# Mutating a minibinder against a Streptomyces DUF4232 domain-containing protein

Target, a DUF4232 domain-containing protein from Streptomyces: MKKNTGTVLAAGALTAAALAGTVAQAQAVPAGDPTAIAACSFHDTEVTVRDLPRPVNHHLLTLTNTGTGRCIAYGAPWTTFGARQDLAGVVEDSQPQSTVVLNPGQSAYAGILLSSAEGSDGHRAANIRVALSDRDGGEQRSGHVLPALPDTWVDNTVRVTYWQSDVDDAIRY

Starting binder: SEEELERLREELLNLEVEFTKLYIKLDGENRKELWRRIVEKYGNDFVNAEGKPPWEMDEEEARESIKQVKEAIEMTKKLLEKQ

Modelled complex:
Amino acid sequence: MKKNTGTVLAAGALTAAALAGTVAQAQAVPAGDPTAIAACSFHDTEVTVRDLPRPVNHHLLTLTNTGTGRCIAYGAPWTTFGARQDLAGVVEDSQPQSTVVLNPGQSAYAGILLSSAEGSDGHRAANIRVALSDRDGGEQRSGHVLPALPDTWVDNTVRVTYWQSDVDDAIRY
Amino acid sequence: SEEELERLREELLNLEVEFTKLYIKLDGENRKELWRRIVEKYGNDFVNAEGKPPWEMDEEEARESIKQVKEAIEMTKKLLEKQ
């Protein structure tokens, strides 16, 4: 098994070559709809979560397009923490100014605000359940992922941002 | 004053964002080295699992946090130069 391709940016070059080929036939997407870029799905993406030493009160979700075509990261992640079934809220002021389009290998980011001054009823969580949004702003029901995270204290005010193209836009809340 | 505290919190947030943008570029080896240096210098107080959330922070605490995050930015930059 020749496996020296891990460090070769040939994935980027192959992606560029595939994009060049698909650019010649971009009008072949279904129904001639010029906006027929698919929503990012759990089938073609990887979601990870990491604790951040700073800013205070934050974790970071990263959504990476692992497929071969572009996808759109719609809306905000749909999340629950540990055993609790209540959906986390959304930071409404975090709506991105433009559509978040991910080429293969690109990532989007969402901040998690674990608690607030108004929070109560805290609990420990060792994972986060994440589902993606569809193009209509609803939760994709086709599946979800369960990234593990360090044992994390969250309260009833836990919120997530909309998906962002840049990390700084995900963690300024 | 309340105005000064708000200004310090905003400055701190901006520095924390700058730090984190650098921090996520570190490979695993350099991330471990950064934590070793931080623990050596500050103990566990830098890591926010043991720090105060911003709504509980007074002016003196905000100024100290600003200082520590600025120093952590410089530590992180030096480690990135070696990558």

All structures and binding effects here are computed, not measured.

1. P54F gives a large predicted loss against the starting binder. Neither proline nor phenylalanine at this binder loop position holds a steady target contact, though binder L13 loses its packing against target P55. The bulky ring may disturb the loop, but the contacts leave the cause unclear. The starting binder remains the working design.

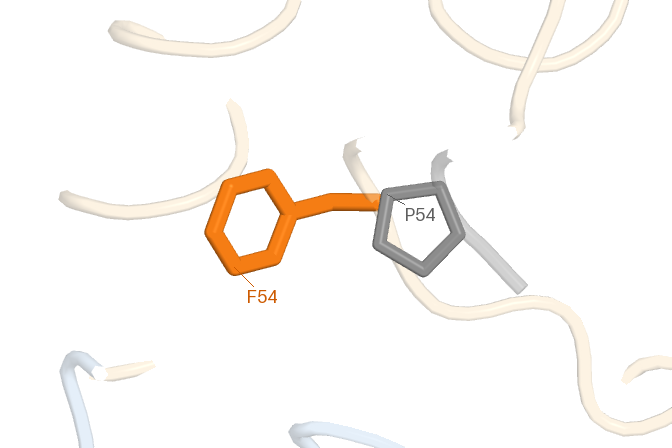
P54F, with the old binder overlaid on the new pose and no target residue near enough to draw; close-ups show old side chains in gray, new ones in orange and target residues in blue. In every panel, a dashed line is a polar contact in that particular model; the discussion ignores those that don't recur across predictions.

2. V39M+T76V is a better predicted binder and becomes the working design. These positions, in binder helices 2 and 3, make no steady target contact before or after. Elsewhere, binder F46 gains packing against target P53, while binder L13 leaves target P55. The mutations may adjust how the helices fit together, but neither can be credited alone.

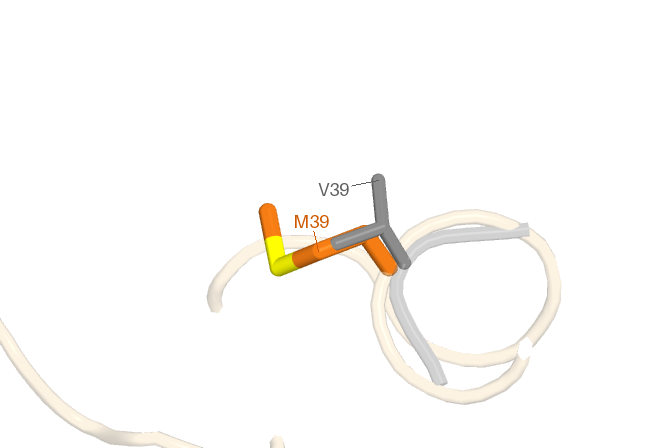
V39M, with the old binder overlaid on the new pose and no target residue close enough to show.

3. W35Q+V69A brings a large predicted loss and is dropped. In binder helix 2, W35 rests against target P53, whereas glutamine hydrogen-bonds to target D51 instead. In helix 3, alanine still touches target R54, as valine does, but binder F46 loses its backbone hydrogen bond to that arginine. One new polar contact seems a poor exchange for nonpolar bulk, though either mutation could be responsible.

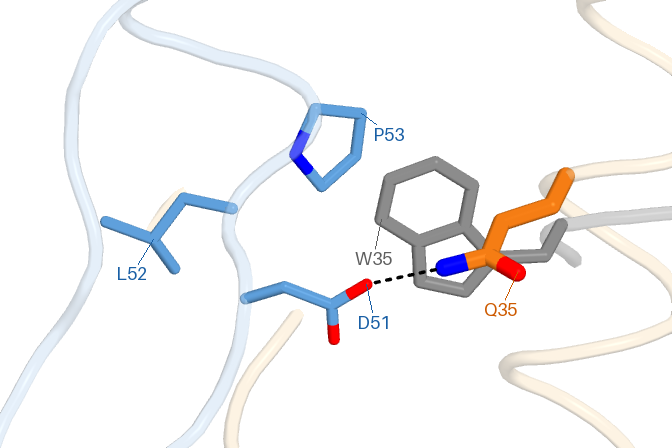
W35Q beside target D51, L52 and P53.

4. E16D leaves predicted binding essentially unchanged, so the working design keeps E16. Both acids at this helix 1 position lie against target R54 and P55 and form a salt bridge with R54. The negative charge apparently matters more than the exact reach of the side chain.

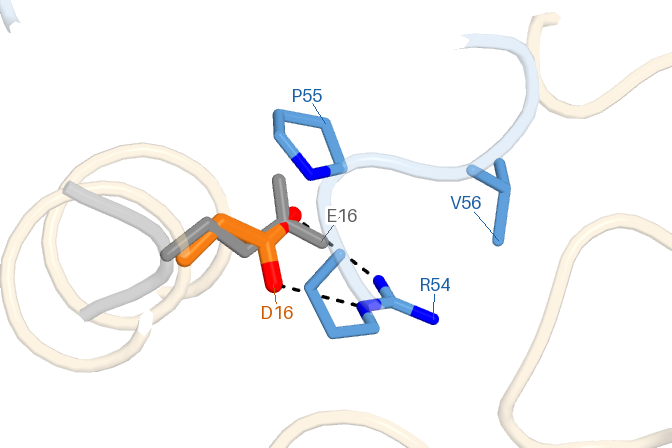
E16D with target R54, P55 and V56.

5. K32H+A72V yields a predicted gain, and both mutations join the working design. Neither position, in binder helices 2 and 3 respectively, steadily touches the target in either form. Binder I24, however, gains a backbone hydrogen bond to target R50. A small shift in the binder's fold could be the reason, with each mutation's share unknown.

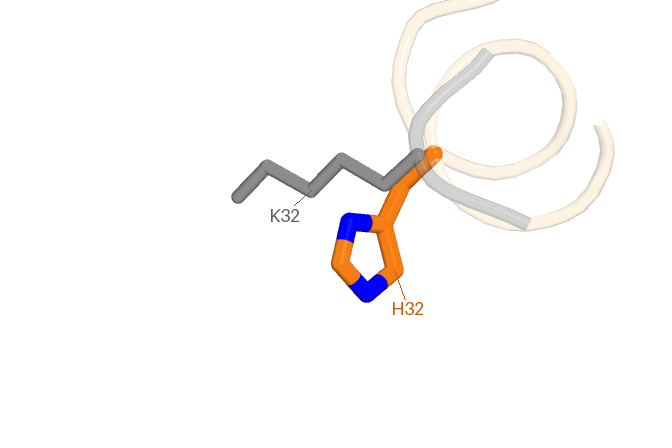
K32H, with no target residue within drawing distance.

6. W35F+F46M is a poorer predicted binder and is set aside. In the working design, binder W35 covers target D51, L52 and P53, and the smaller phenylalanine misses L52. In the binder loop, F46 contacts target P53 and R54 and makes a backbone hydrogen bond to R54, while methionine retains only the R54 packing. Binder N14 also loses a hydrogen bond to target R172, and binder T20 parts from target L52. Reduced aromatic cover over this target stretch plausibly explains the loss.

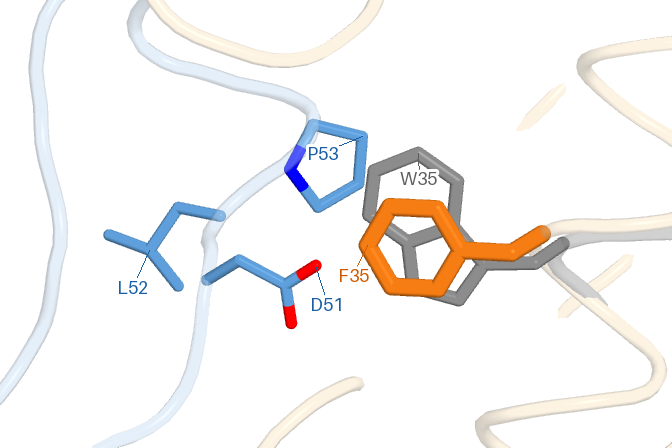
W35F next to target D51, L52 and P53.

7. L12Y+Y23K causes a large predicted loss and is discarded. The mutant cannot be placed reliably on the target, so its contacts are unknown. In helix 1 of the working design, L12 only grazes target R54, whereas Y23 spreads over target R50, L52 and P53 and hydrogen-bonds to the backbone of target D51. Trading that ring for a positive charge near R50 is the likelier cause, although L12Y may contribute.

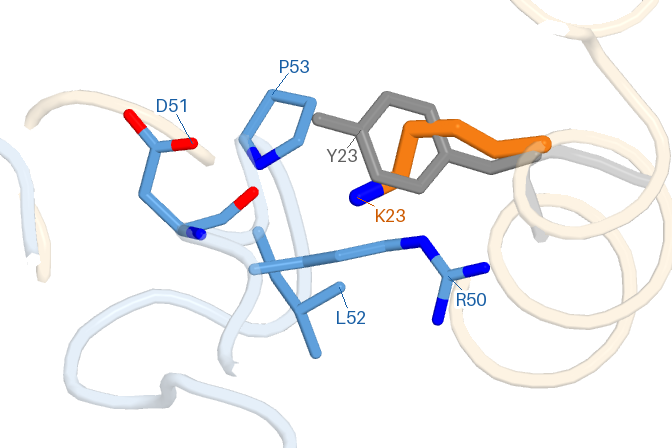
Y23K overlaid on the earlier design's pose, with target R50, D51, L52 and P53.

8. F46Y is a much poorer predicted binder, and F46 stays. Tyrosine in the binder loop merely brushes target P53 and R54, and the backbone hydrogen bond to R54 disappears. Binder V47 loses target P53, and binder N14 its hydrogen bond to target R172. Since the only addition is a hydroxyl, the site appears too tight or too nonpolar to accept it.

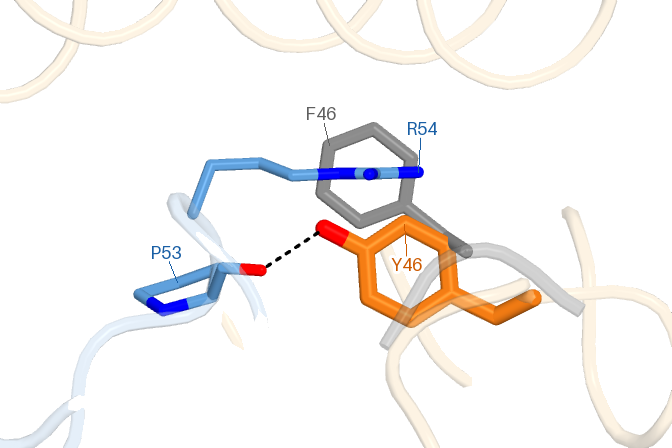
F46Y alongside target P53 and R54.

9. With Y23H+V47R comes a large predicted loss, and neither mutation is kept. Histidine in helix 1 makes only glancing contact with target R50 and P53, giving up tyrosine's L52 packing and D51 hydrogen bond. Arginine in the binder loop keeps valine's contact with target P53 and adds a salt bridge to target D51. Meanwhile, binder W35 loses target D51 and L52, and binder I24 its hydrogen bond to target R50. The new charge pair does not seem to compensate for the looser fit.

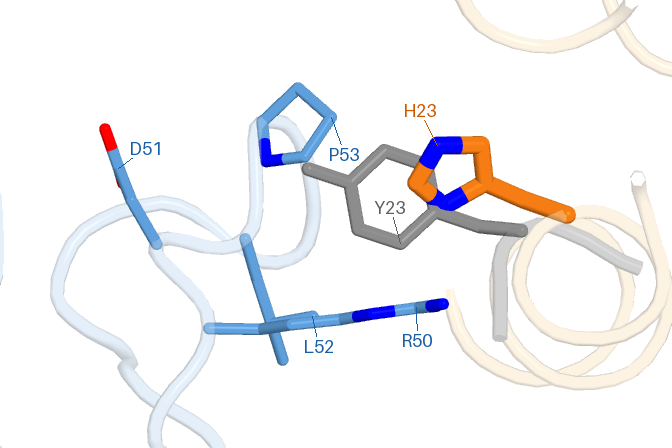
Y23H near target R50, D51, L52 and P53.

10. K21H produces a large predicted loss and is not carried forward. In binder helix 1, K21 forms a salt bridge with target D168, which sits in a helix. The mutant has no dependable modelled position. Histidine is shorter and mostly uncharged at neutral pH, so it probably cannot maintain that pairing.

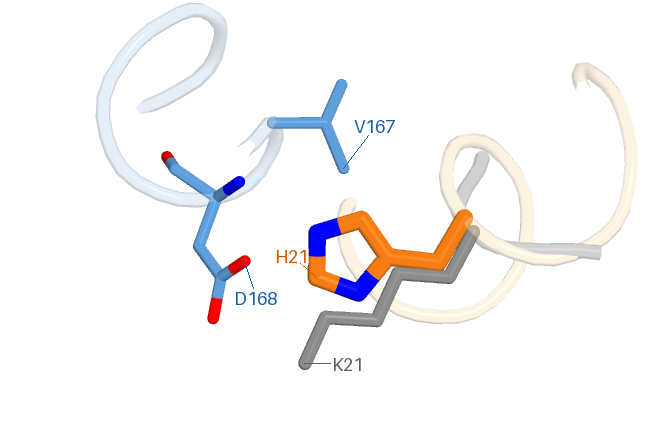
K21H overlaid on the earlier design's pose, with target V167 and D168.

11. E16W+N48L makes a much poorer predicted binder, leaving the working design as it is. Binder E16 pairs with target R54 and lies against P55, while N48, in the binder loop, only skims target V56. The mutant's placement is too uncertain to read new contacts. Tryptophan removes the charge and adds bulk, making it the main suspect, but N48L is not tested separately.

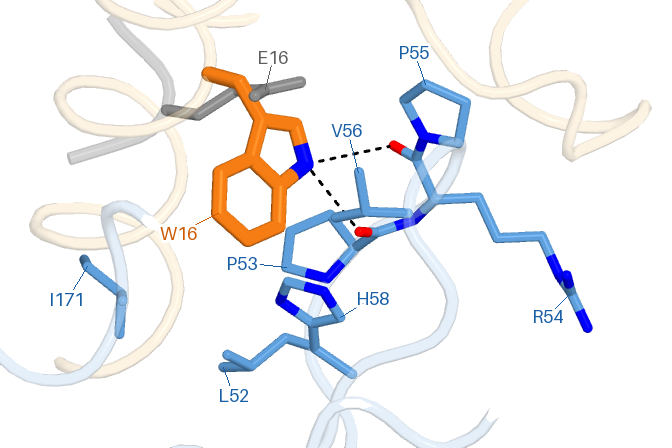
E16W among target L52, P53, R54, P55, V56, H58 and I171.

12. T20W+K67E also gives a large predicted loss and is dropped. In binder helix 1, T20 nestles against target L52 and I171 and hydrogen-bonds to the backbone of target R54. K67, in helix 3, has no steady target contact. No trustworthy complex emerges for the mutant. Tryptophan is probably too big for threonine's space, though the charge reversal could also matter.

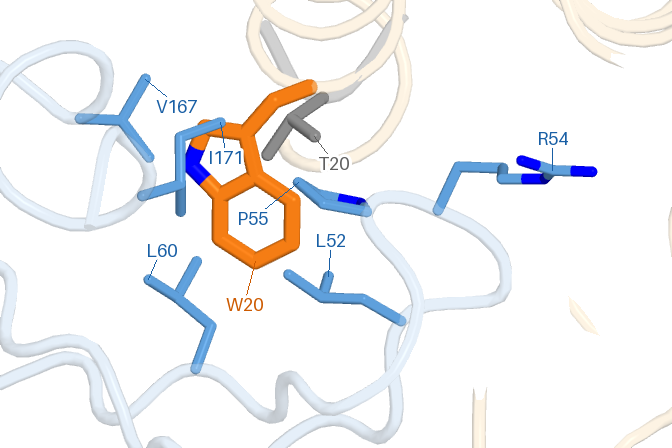
T20W overlaid on the earlier design's pose, with target L52, R54, P55, L60, V167 and I171.

13. Y42F+P54A is about even with the working design in predicted binding and is not adopted. Position 42, in binder helix 2, has no steady target contact either way, and alanine gives up proline's faint touch on target V56. Binder K21 gains a salt bridge with target D166, while binder L13 loses target R172. Unless the two mutations offset each other, proline is dispensable here, suggesting that bulk is the trouble in P54F.

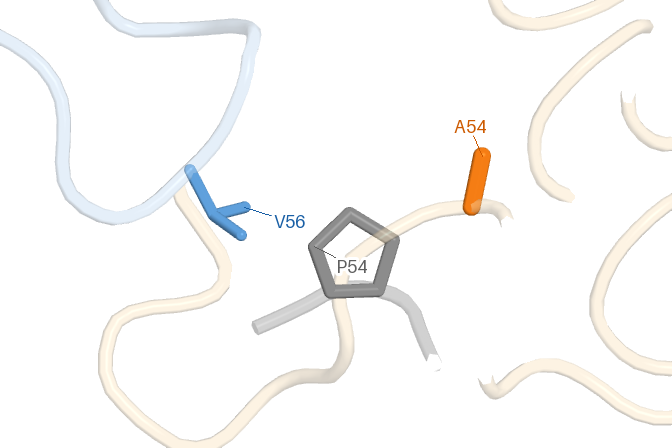
P54A with target V56.

14. T20V delivers a predicted gain and enters the working design. Valine in helix 1 keeps the contact with target I171, although threonine's packing against target L52 and hydrogen bond to the target R54 backbone are gone. The shorter contact list does not explain the gain. Valine has nearly the same shape with a methyl in place of the hydroxyl, which may suit these nonpolar neighbors better.

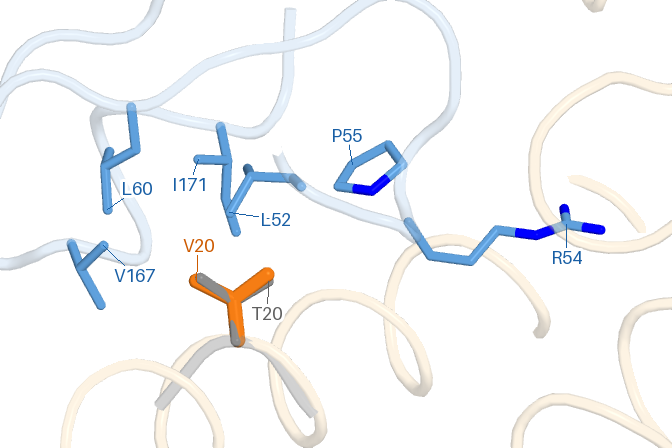
T20V surrounded by target L52, R54, P55, L60, V167 and I171.

15. V47A makes no clear difference to predicted binding, so V47 is retained. Alanine in the binder loop still reaches target P53, and binder V20 gains contact with target L52. A small nonpolar side chain seems sufficient here.

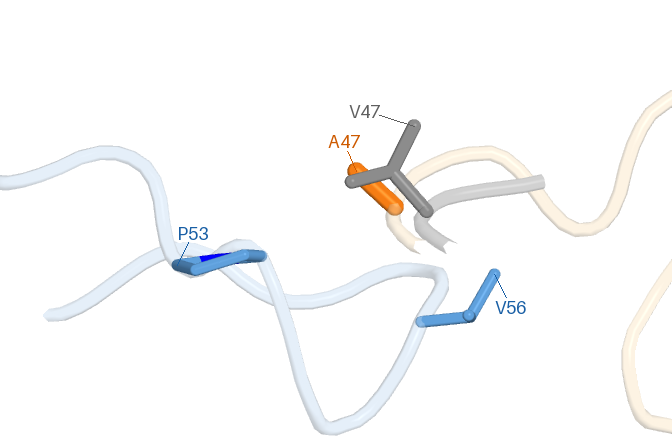
V47A beside target P53 and V56.

16. E16K results in a large predicted loss and is rejected. The mutation replaces the helix 1 salt-bridge partner of target R54 with a positive charge, and the mutant finds no reliable placement. Repulsion is a likely cause, consistent with aspartate being tolerated here and the tryptophan-containing mutant faring poorly.

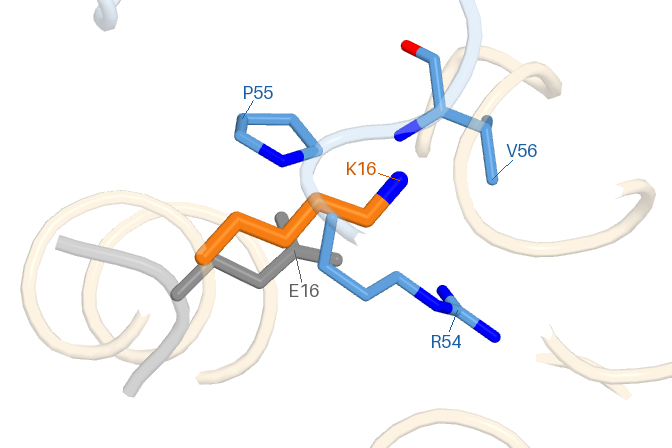
E16K overlaid on the earlier design's pose, with target R54, P55 and V56.

The best design carries T20V+K32H+V39M+A72V+T76V. It is a far better predicted binder than the starting one, and its interface is modelled with confidence.

Final binder: SEEELERLREELLNLEVEFVKLYIKLDGENRHELWRRIMEKYGNDFVNAEGKPPWEMDEEEARESIKQVKEVIEMVKKLLEKQ

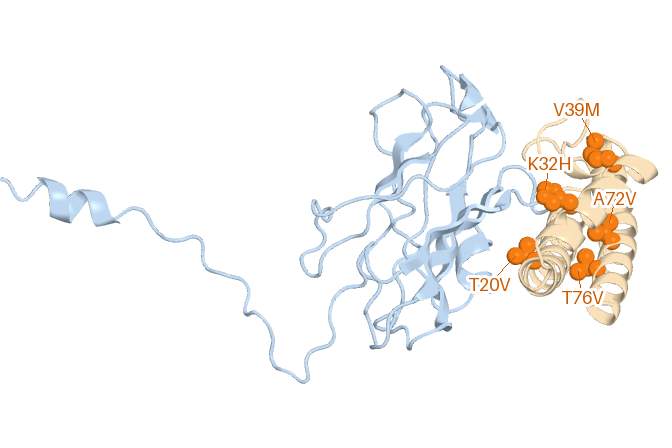
The whole final complex, with the target in pale blue, the binder in pale orange and side chains that differ from the start as orange spheres.

The predictions favor a binder that wraps the target's R50–P55 stretch in aromatic side chains. Binder Y23, W35 and F46 all meet target P53, and every mutant replacing one of them is a poorer predicted binder, although only F46Y isolates a single position. Binder F19 and V69 help enclose target R54, which calls for an acid, glutamate or aspartate, at binder position 16.

Toward the target helix, the predictions favor compact nonpolar residues: valine at binder position 20 against target I171, flanked by the unmutated V17 and I24. Lysine is preferred over histidine at binder position 21, although its salt bridge with target D168 is not a steady feature of the final model. Binder position 47 accepts valine or alanine, and the paired mutations away from the target (V39M+T76V and K32H+A72V) appear to help indirectly.

The modelled results argue against a positive charge at binder position 16, a hydroxyl on the ring at 46 and a bulky ring at 54. Less certainly, they also argue against tryptophan at 16 or 20, and against trading the aromatic packing around target P53 for new polar contacts with target D51.